# Mutating an antibody against a DUF1934 protein

The target is a DUF1934 domain-containing protein from Paenibacillaceae. The binding site spans several strands and their neighbouring loops, mixing hydrophobic side chains with polar and charged ones.

Target sequence: MNHKQGVTITLESKQDGESIALTYSGEWFIKENSFYIRYAEQTELGEVRNLLRYEHQMLSHSRKGAVNSEQIYALGIRRSGYYDNKVVKFELDAHTSELLLLHNDEVMMDELPTKLPFTLEWTYDLFVGEQLTGQFSNRLIIQEG

Starting antibody Fv: VH: QVQLQQSGPGLVKPSGTLSLTCAVSGASISNDDVLSWVRQSPGRGLEWIGGIFVGLPTVYSPSLKSRVTMSVDQPKNQFSLHLTSVTAADTAVYYCARQHSVSVYWGQGTLVTVSS VL: DIQLTQSPSSLSVSVGDRVTITCRASQAINGYIAWYQQKPGKAPKLLLYAVSNLQSGVPSRFSGSGSGTDFTLTISSLQPEDFATYYCQHNGAYPFFGGGTKVEIK

Predicted starting complex, target first:
Amino acid sequence: MNHKQGVTITLESKQDGESIALTYSGEWFIKENSFYIRYAEQTELGEVRNLLRYEHQMLSHSRKGAVNSEQIYALGIRRSGYYDNKVVKFELDAHTSELLLLHNDEVMMDELPTKLPFTLEWTYDLFVGEQLTGQFSNRLIIQEG
Amino acid sequence: QVQLQQSGPGLVKPSGTLSLTCAVSGASISNDDVLSWVRQSPGRGLEWIGGIFVGLPTVYSPSLKSRVTMSVDQPKNQFSLHLTSVTAADTAVYYCARQHSVSVYWGQGTLVTVSS
Amino acid sequence: DIQLTQSPSSLSVSVGDRVTITCRASQAINGYIAWYQQKPGKAPKLLLYAVSNLQSGVPSRFSGSGSGTDFTLTISSLQPEDFATYYCQHNGAYPFFGGGTKVEIK
């Protein structure tokens, strides 16, 4: 059964000791062997629709609208993505060293969450060509809406 | 009105560190902004130093990478440039720039002279 | 890294002339080209982004074109206020500028 649920989404991003947190309203649903998080960013020049898909050891993040980007975070693997804000366009790679799904601050050993709240954490190095540009850590907290 | 205001010393001793700050007013620095520093030596062309893709990578010019650090302070709505081990070749007008969507805003420029 | 070569480095022209400035990339680009105008003592001003899109407030006599390695800025009928130095920029991850083209009114 495809089951969509309204959720509050908090994205905490950390780069080089600096942290930013943003909160959105969106949807969480499970389909086959994946879960999906969907939310919209509202910007001065338009909407950016976000879709995250989690499947064992892999997270994909797609952004469409005023910004177009796609990035795949596969545990232990360097994967190519792109960023395009209509003025600047380039490719970037993420090498993911950590991808964890948590419930009640405990790492879940099972594939998919069945209860809220849950947290997804991932850590990666970001490359532009041969240049390592930094290390990032994200924490995505999904709560009842 | 979005404005970029630069601050920092205009005179730096050789082997010292050039430090500049760019303060943004009239808008908040947000994700997907591109924050850049560009310099121009007297009578010369524009040279890109580096850029912060907010929420994404910081990328530096390969020729300056070993000496340059850039950072953003979103709560203070500012971003900064640090260039170490300066020589006379680093004497230039330094500009900050902010790209937000299709618009690019520039600071007023700061002449930094490297002299003993 | 993609290097940009502008030509000519300078030119002398009359009001009303059609001006074409060329920007050549060292290899085919997968990003966008922007064009800037700079007058003495001023910060650069964006004219065109993503090859051919005119920035708000820029006169329609300015246009851009190109693909692959070859890009152009055209001023269809030069005006006295168009005396300036023009720069192309590759808007990829390493957004280097071209060397500039100084346009002088004859």

Numbering runs sequentially along each chain rather than following an antibody scheme. Every structure and outcome here is computed, not measured in an assay. The starting antibody is the first lead, and each mutant is made from the current lead and compared with it.

## Heavy-chain Val59 to Tyr; light-chain Tyr49 to Asp and Asn91 to Glu

Is this mutant an improvement over the current lead?

Prediction: No, it is a large step backward.

No reliable bound structure emerges. In the lead, light-chain Tyr49 (framework) and Asn91 (CDR-L3) rest on target Val87 and Val88, while heavy-chain Val59 (CDR-H2) only grazes the target. Placing acids against those valines may be costly.

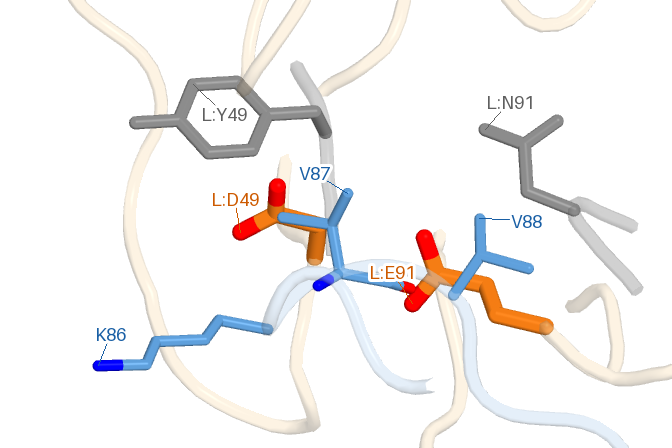
Light-chain Asn91 to Glu and Tyr49 to Asp near target Lys86, Val87 and Val88, with old side chains gray, new ones orange and target residues blue. Dashes in these pictures mark polar contacts in a single prediction; the text counts only contacts that most of the models share.

## Heavy-chain Gly55 to Arg, Leu56 to Tyr and Tyr60 to Ser

Do these mutations give the target a stronger partner?

Prediction: No, a roughly equivalent one.

In CDR-H2, Tyr56 keeps target Tyr83, reaches Leu92 and hydrogen-bonds to Arg63. Heavy-chain Arg55 hardly engages, and Ser60 retains its backbone bond to target Gln131. Losses at heavy-chain Asp32 and Pro57 may cancel the gains. The lead stands.

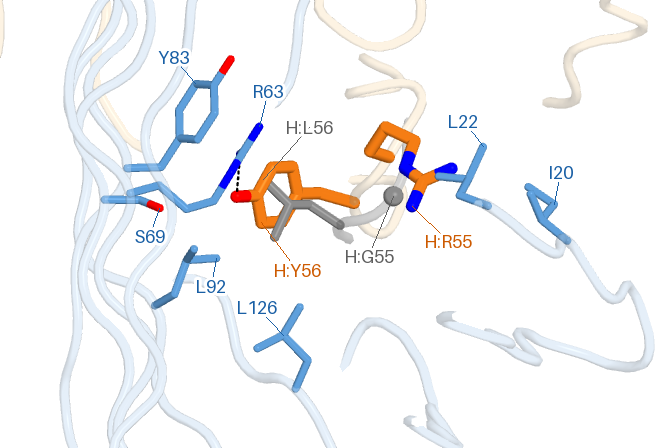
Heavy-chain Leu56 to Tyr and Gly55 to Arg near target Leu22, Arg63, Tyr83 and Leu92.

## Heavy-chain Tyr60 to Arg; light-chain Asn30 to Thr and Ala93 to Val

Does this combination hurt binding?

Prediction: Yes, binding suffers.

The mutated positions change little: light-chain Val93 (CDR-L3) still meets target Phe90 and Val128, Thr30 (CDR-L1) stays peripheral, and heavy-chain Arg60 keeps its backbone bond. The cost may lie elsewhere, as the heavy chain loses contacts with target Leu45, Tyr83 and Phe90.

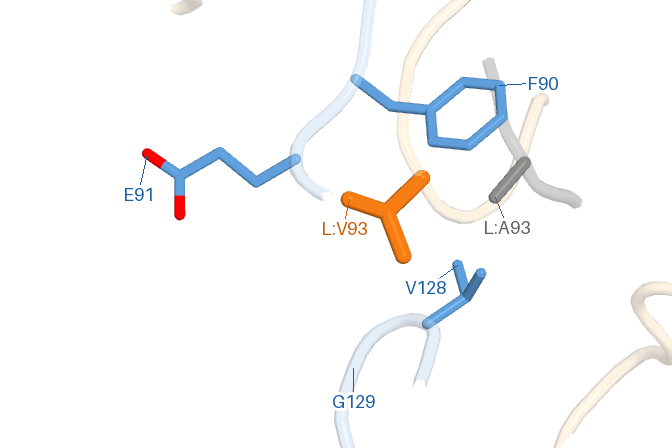
Light-chain Ala93 to Val near target Phe90 and Val128.

## Light-chain Tyr32 to Asp and Ala93 to Val

Do these mutations make the antibody stickier?

Prediction: No, far less sticky.

The complex cannot be modelled with confidence. In the lead, light-chain Tyr32 (CDR-L1) hydrogen-bonds to target Asp84 and lies along Lys86 to Lys89. Aspartate would give up that broad surface and could repel target Asp84, although light-chain Val93 may contribute too.

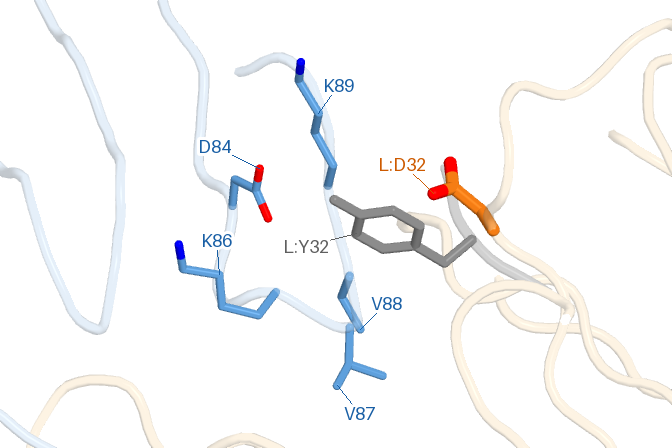
Light-chain Tyr32 to Asp near target Asp84 and Lys86 to Lys89.

## Heavy-chain His100 to Asn; light-chain Ala50 to Glu and Tyr94 to Trp

Which way does affinity move?

Prediction: Sharply downward.

There is no dependable pose to inspect. In the lead, heavy-chain His100 (CDR-H3) hydrogen-bonds to target Glu44, and light-chain Tyr94 (CDR-L3) to target Gln131 and the Val128 backbone. Disturbing both may explain the drop; light-chain Ala50 (CDR-L2) only brushes target Lys86.

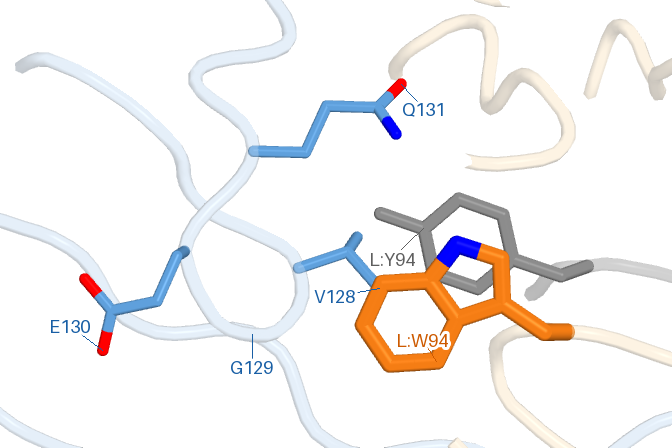
Light-chain Tyr94 to Trp near target Val128 and Gln131.

## Heavy-chain Phe53 to Leu; light-chain Gly31 to His and Ala93 to Val

Does this mutant improve on the current lead?

Prediction: No, it is a step backward.

Heavy-chain Leu53 (CDR-H2) keeps target Phe90 but trades Val88 for Tyr83, perhaps covering the patch less well than a ring. Light-chain His31 (CDR-L1) finds no lasting contact, Val93 adds none, and Tyr94 loses its bond to target Val128.

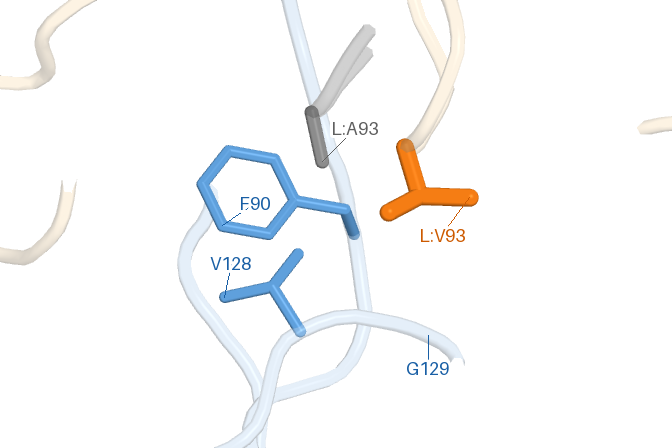
Light-chain Ala93 to Val beside target Phe90, Val128 and Gly129.

## Heavy-chain Asp32 to Lys; light-chain Asn91 to Tyr and Ala93 to Met

Does the target gain a stronger partner here?

Prediction: No, a much weaker one.

No convincing complex forms in the model. Heavy-chain Asp32 (CDR-H1) makes a salt bridge with target Arg63 in the lead, so lysine could bring repulsion. The two larger light-chain residues may also crowd CDR-L3.

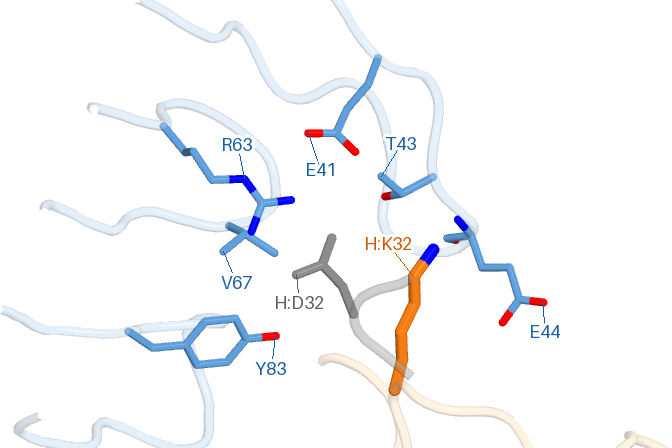
Heavy-chain Asp32 to Lys near target Glu41, Arg63, Val67 and Tyr83.

## Heavy-chain Asp32 to Ile and Leu56 to Ile; light-chain Tyr49 to His

Do these mutations harm binding?

Prediction: Yes, binding weakens.

Heavy-chain Ile32 touches only target Leu45, surrendering Arg63, Val67 and Tyr83. Heavy-chain Ile56 shifts from target Tyr83 to Phe90 and Leu92, while light-chain His49 lets go of target Val87. The losses apparently outweigh the new packing.

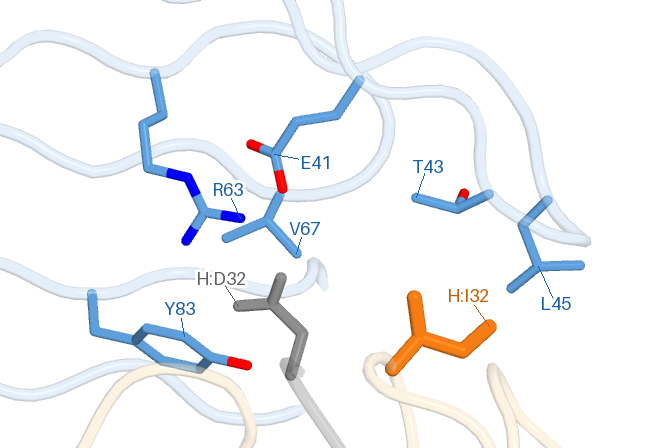
Heavy-chain Asp32 to Ile near target Leu45, Arg63, Val67 and Tyr83.

## Heavy-chain Asp32 to Trp; light-chain Asn91 to Thr

Is this mutant stickier than the current lead?

Prediction: Yes, stickier.

Heavy-chain Trp32 gives up the salt bridge but spreads across target Thr43, Leu45, Arg63, Val67 and Tyr83. It also removes a negative charge near target Glu41. Light-chain Thr91 keeps its packing on target Val88 and backbone pairing with Lys89, and adds a hydrogen bond to the Val87 backbone. Either mutation could drive the gain, and both enter the new lead.

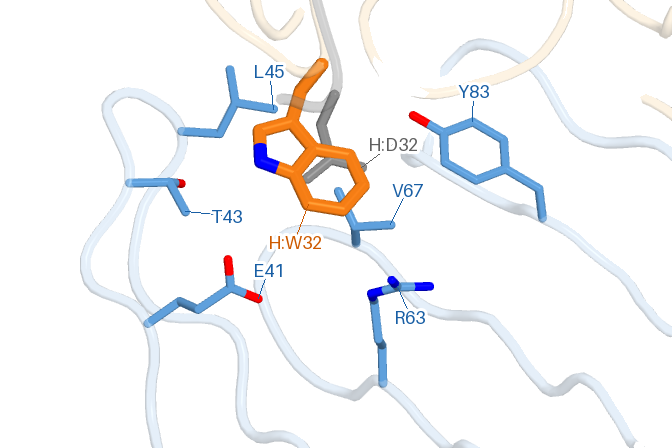
Heavy-chain Asp32 to Trp near target Thr43, Leu45, Arg63, Val67 and Tyr83.

## Heavy-chain Tyr60 to Arg and Val102 to Ala; light-chain Tyr94 to Leu

In which direction does affinity shift?

Prediction: Downward.

Light-chain Leu94 cannot make tyrosine's hydrogen bonds to target Val128 and Gln131, and heavy-chain Ala102 (CDR-H3) scarcely reaches target Val87. These are likelier causes than heavy-chain Arg60, whose backbone bond survives.

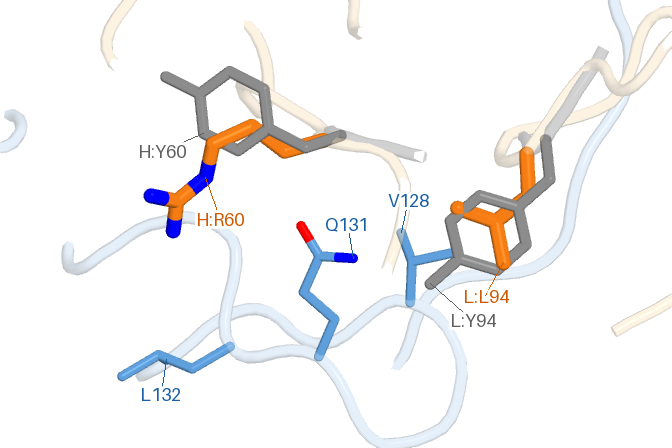
Light-chain Tyr94 to Leu and heavy-chain Tyr60 to Arg near target Val128 and Gln131.

## Heavy-chain Val59 to Ala and His100 to Gly; light-chain Tyr32 to Phe

Is this combination an improvement?

Prediction: No, it is a major setback.

Light-chain Phe32 preserves the ring's packing but lacks the hydroxyl that bonds to target Asp84. Heavy-chain Gly100 gives up packing on target Glu44 and Leu45, and heavy-chain Ala59 slips off target Val128. The three losses may add up.

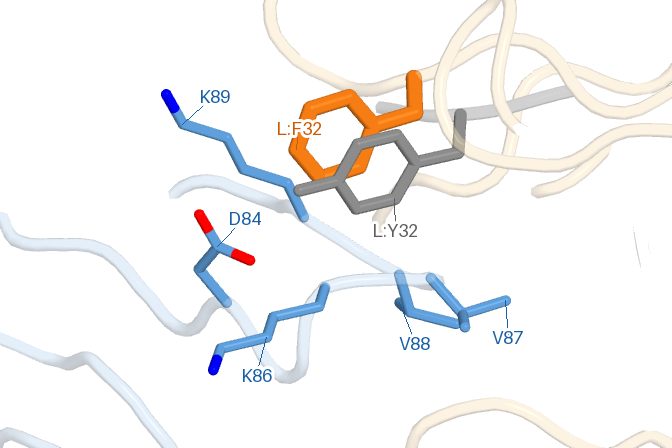
Light-chain Tyr32 to Phe near target Asp84 and Lys86 to Lys89.

## Light-chain Gly31 to Gln, Thr91 to Ser and Ala93 to Phe

Does this mutant offer the target a stronger partner?

Prediction: No, a far weaker one.

Light-chain Ser91 loses the bond to the target's Val87 backbone, and light-chain Gln31 makes no stable contact. Light-chain Phe93 extends beyond target Phe90 to Leu92, Val128 and Thr133. These contacts do not explain so large a fall.

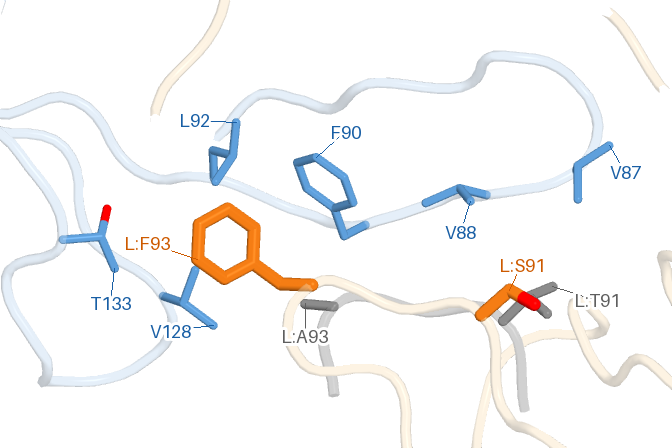
Light-chain Ala93 to Phe and Thr91 to Ser near target Val87, Val88, Phe90 and Val128.

## Heavy-chain Pro57 to Leu and Ser101 to Tyr; light-chain Gly31 to Asn

Does binding suffer with these mutations?

Prediction: No, they help.

Heavy-chain Leu57 (CDR-H2) keeps target Leu126 and exchanges Thr133 for Phe90, a natural hydrophobic partner. Heavy-chain Tyr101 (CDR-H3) rests on target Lys86, where serine barely engaged the target. Light-chain Asn31 has no steady partner, but neighbouring Asn30 gains a bond to the target's Lys89 backbone. All three mutations carry forward.

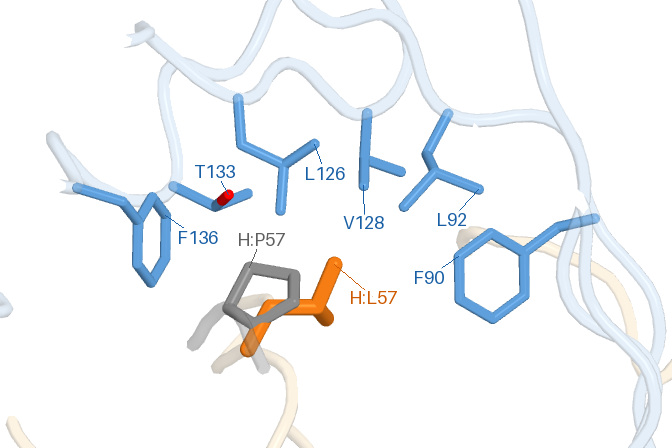
Heavy-chain Pro57 to Leu near target Phe90, Leu126 and Thr133.

## Heavy-chain Phe53 to Tyr, Leu57 to Gln and Tyr101 to Ser

Does this combination make the antibody stickier?

Prediction: Yes, it holds more tightly.

Heavy-chain Tyr53 keeps a ring against target Tyr83, Val88 and Phe90. Heavy-chain Gln57 leaves target Leu126 but still packs on Phe90 and adds a hydrogen bond to Thr133. New bonds also link heavy-chain Ser30 to target Glu44, and the heavy-chain Leu56 backbone to target Gln15. These gains plausibly outweigh the target Lys86 contact lost with the return to serine. This mutant becomes the current lead.

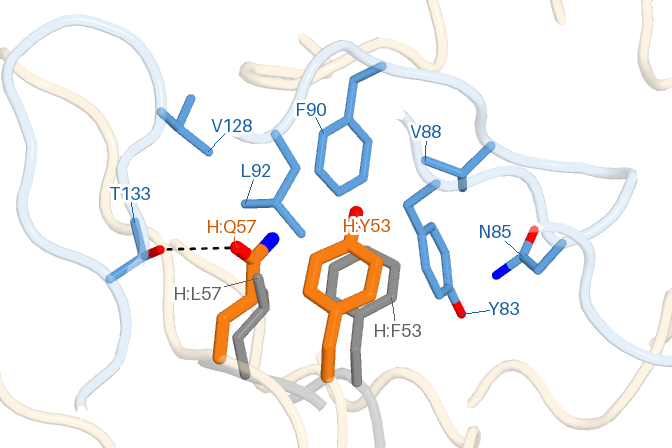
Heavy-chain Leu57 to Gln and Phe53 to Tyr near target Tyr83, Val88, Phe90 and Thr133.

## Heavy-chain Tyr53 to Asn; light-chain Asn30 to Phe and Tyr32 to Arg

Where does affinity go?

Prediction: Steeply downward.

Light-chain Arg32 forms a salt bridge with target Asp84 but covers less of the adjoining stretch. Light-chain Phe30 swaps the bond to target Lys89 for packing. Heavy-chain Asn53 hardly reaches the hydrophobic patch, and heavy-chain Trp32 loses target Arg63 and Tyr83. The salt bridge seems a poor exchange for two well-seated rings.

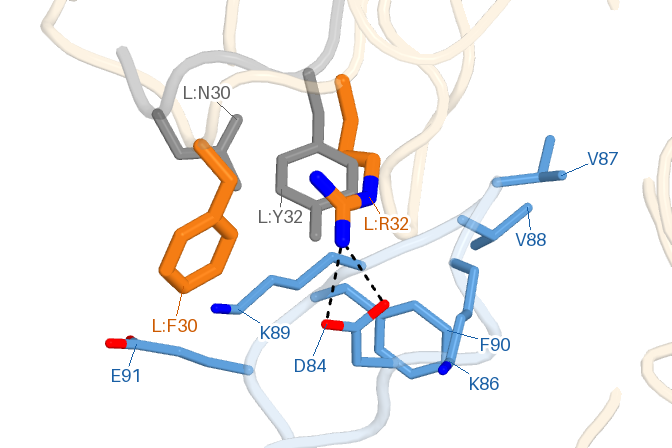
Light-chain Tyr32 to Arg and Asn30 to Phe near target Asp84, Val87, Lys89 and Phe90.

## Heavy-chain Tyr60 to Asn and Ser101 to Ile; light-chain Ala93 to Tyr

Is this mutant better than the current lead?

Prediction: No, it is much worse.

Light-chain Tyr93 adds target Val128 and Thr133, and heavy-chain Ile101 packs on target Leu45 and Ala66. However, heavy-chain Asn60 loses the bond to target Gln131, heavy-chain Trp32 leaves target Leu45, and the bonds to target Glu44 and Gln15 vanish. The added bulk may shift the antibody's seating.

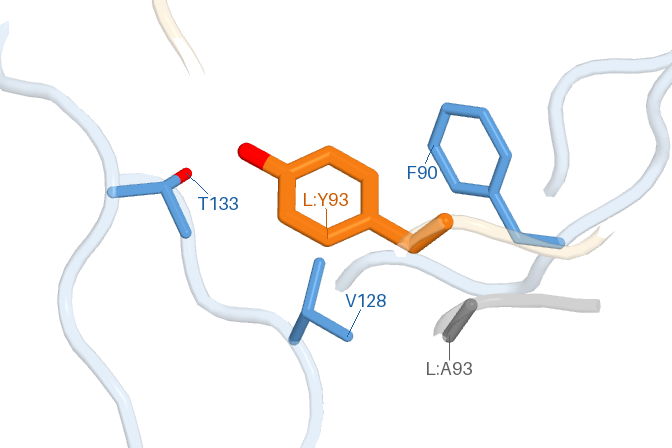
Light-chain Ala93 to Tyr near target Phe90, Val128 and Thr133.

## The final design

The best design carries heavy-chain Asp32 to Trp, Phe53 to Tyr and Pro57 to Gln, with light-chain Gly31 to Asn and Asn91 to Thr. It is predicted to bind far better than the start, through a confidently modelled interface.

Final sequence: VH: QVQLQQSGPGLVKPSGTLSLTCAVSGASISNWDVLSWVRQSPGRGLEWIGGIYVGLQTVYSPSLKSRVTMSVDQPKNQFSLHLTSVTAADTAVYYCARQHSVSVYWGQGTLVTVSS VL: DIQLTQSPSSLSVSVGDRVTITCRASQAINNYIAWYQQKPGKAPKLLLYAVSNLQSGVPSRFSGSGSGTDFTLTISSLQPEDFATYYCQHTGAYPFFGGGTKVEIK

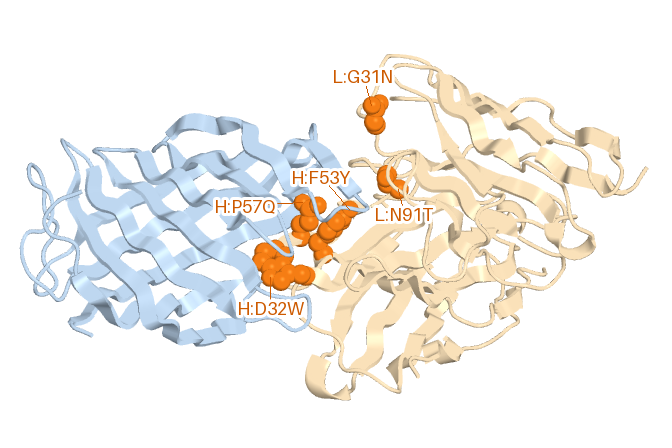
The final complex, with target pale blue, antibody pale orange and side chains that differ from the start as orange spheres.

## What this target wants

Because mutations come in groups, each single-position preference is an inference.

The predictions favor broad aromatic side chains: heavy-chain Trp32 over target Leu45, Arg63, Val67 and Tyr83, and heavy-chain Tyr53 over target Tyr83, Val88 and Phe90. Light-chain Tyr32 and Tyr94 combine rings with hydrogen bonds, to target Asp84 and the Val128 backbone respectively.

They also favor polar residues that pack as well as bond: heavy-chain Gln57 at target Phe90 and Thr133, and light-chain Thr91 at target Val87 to Lys89. Heavy-chain His100 against target Glu44 and Leu45 is worth keeping, as are heavy-chain Val102 and light-chain Tyr49 against target Val87.

The predictions argue against acids facing the target's valines, a positive charge facing target Arg63, and trading the central rings for non-aromatic residues. Light-chain Ala93 appears best left small, since every mutant that enlarges it is predicted to bind worse, even when it adds contacts.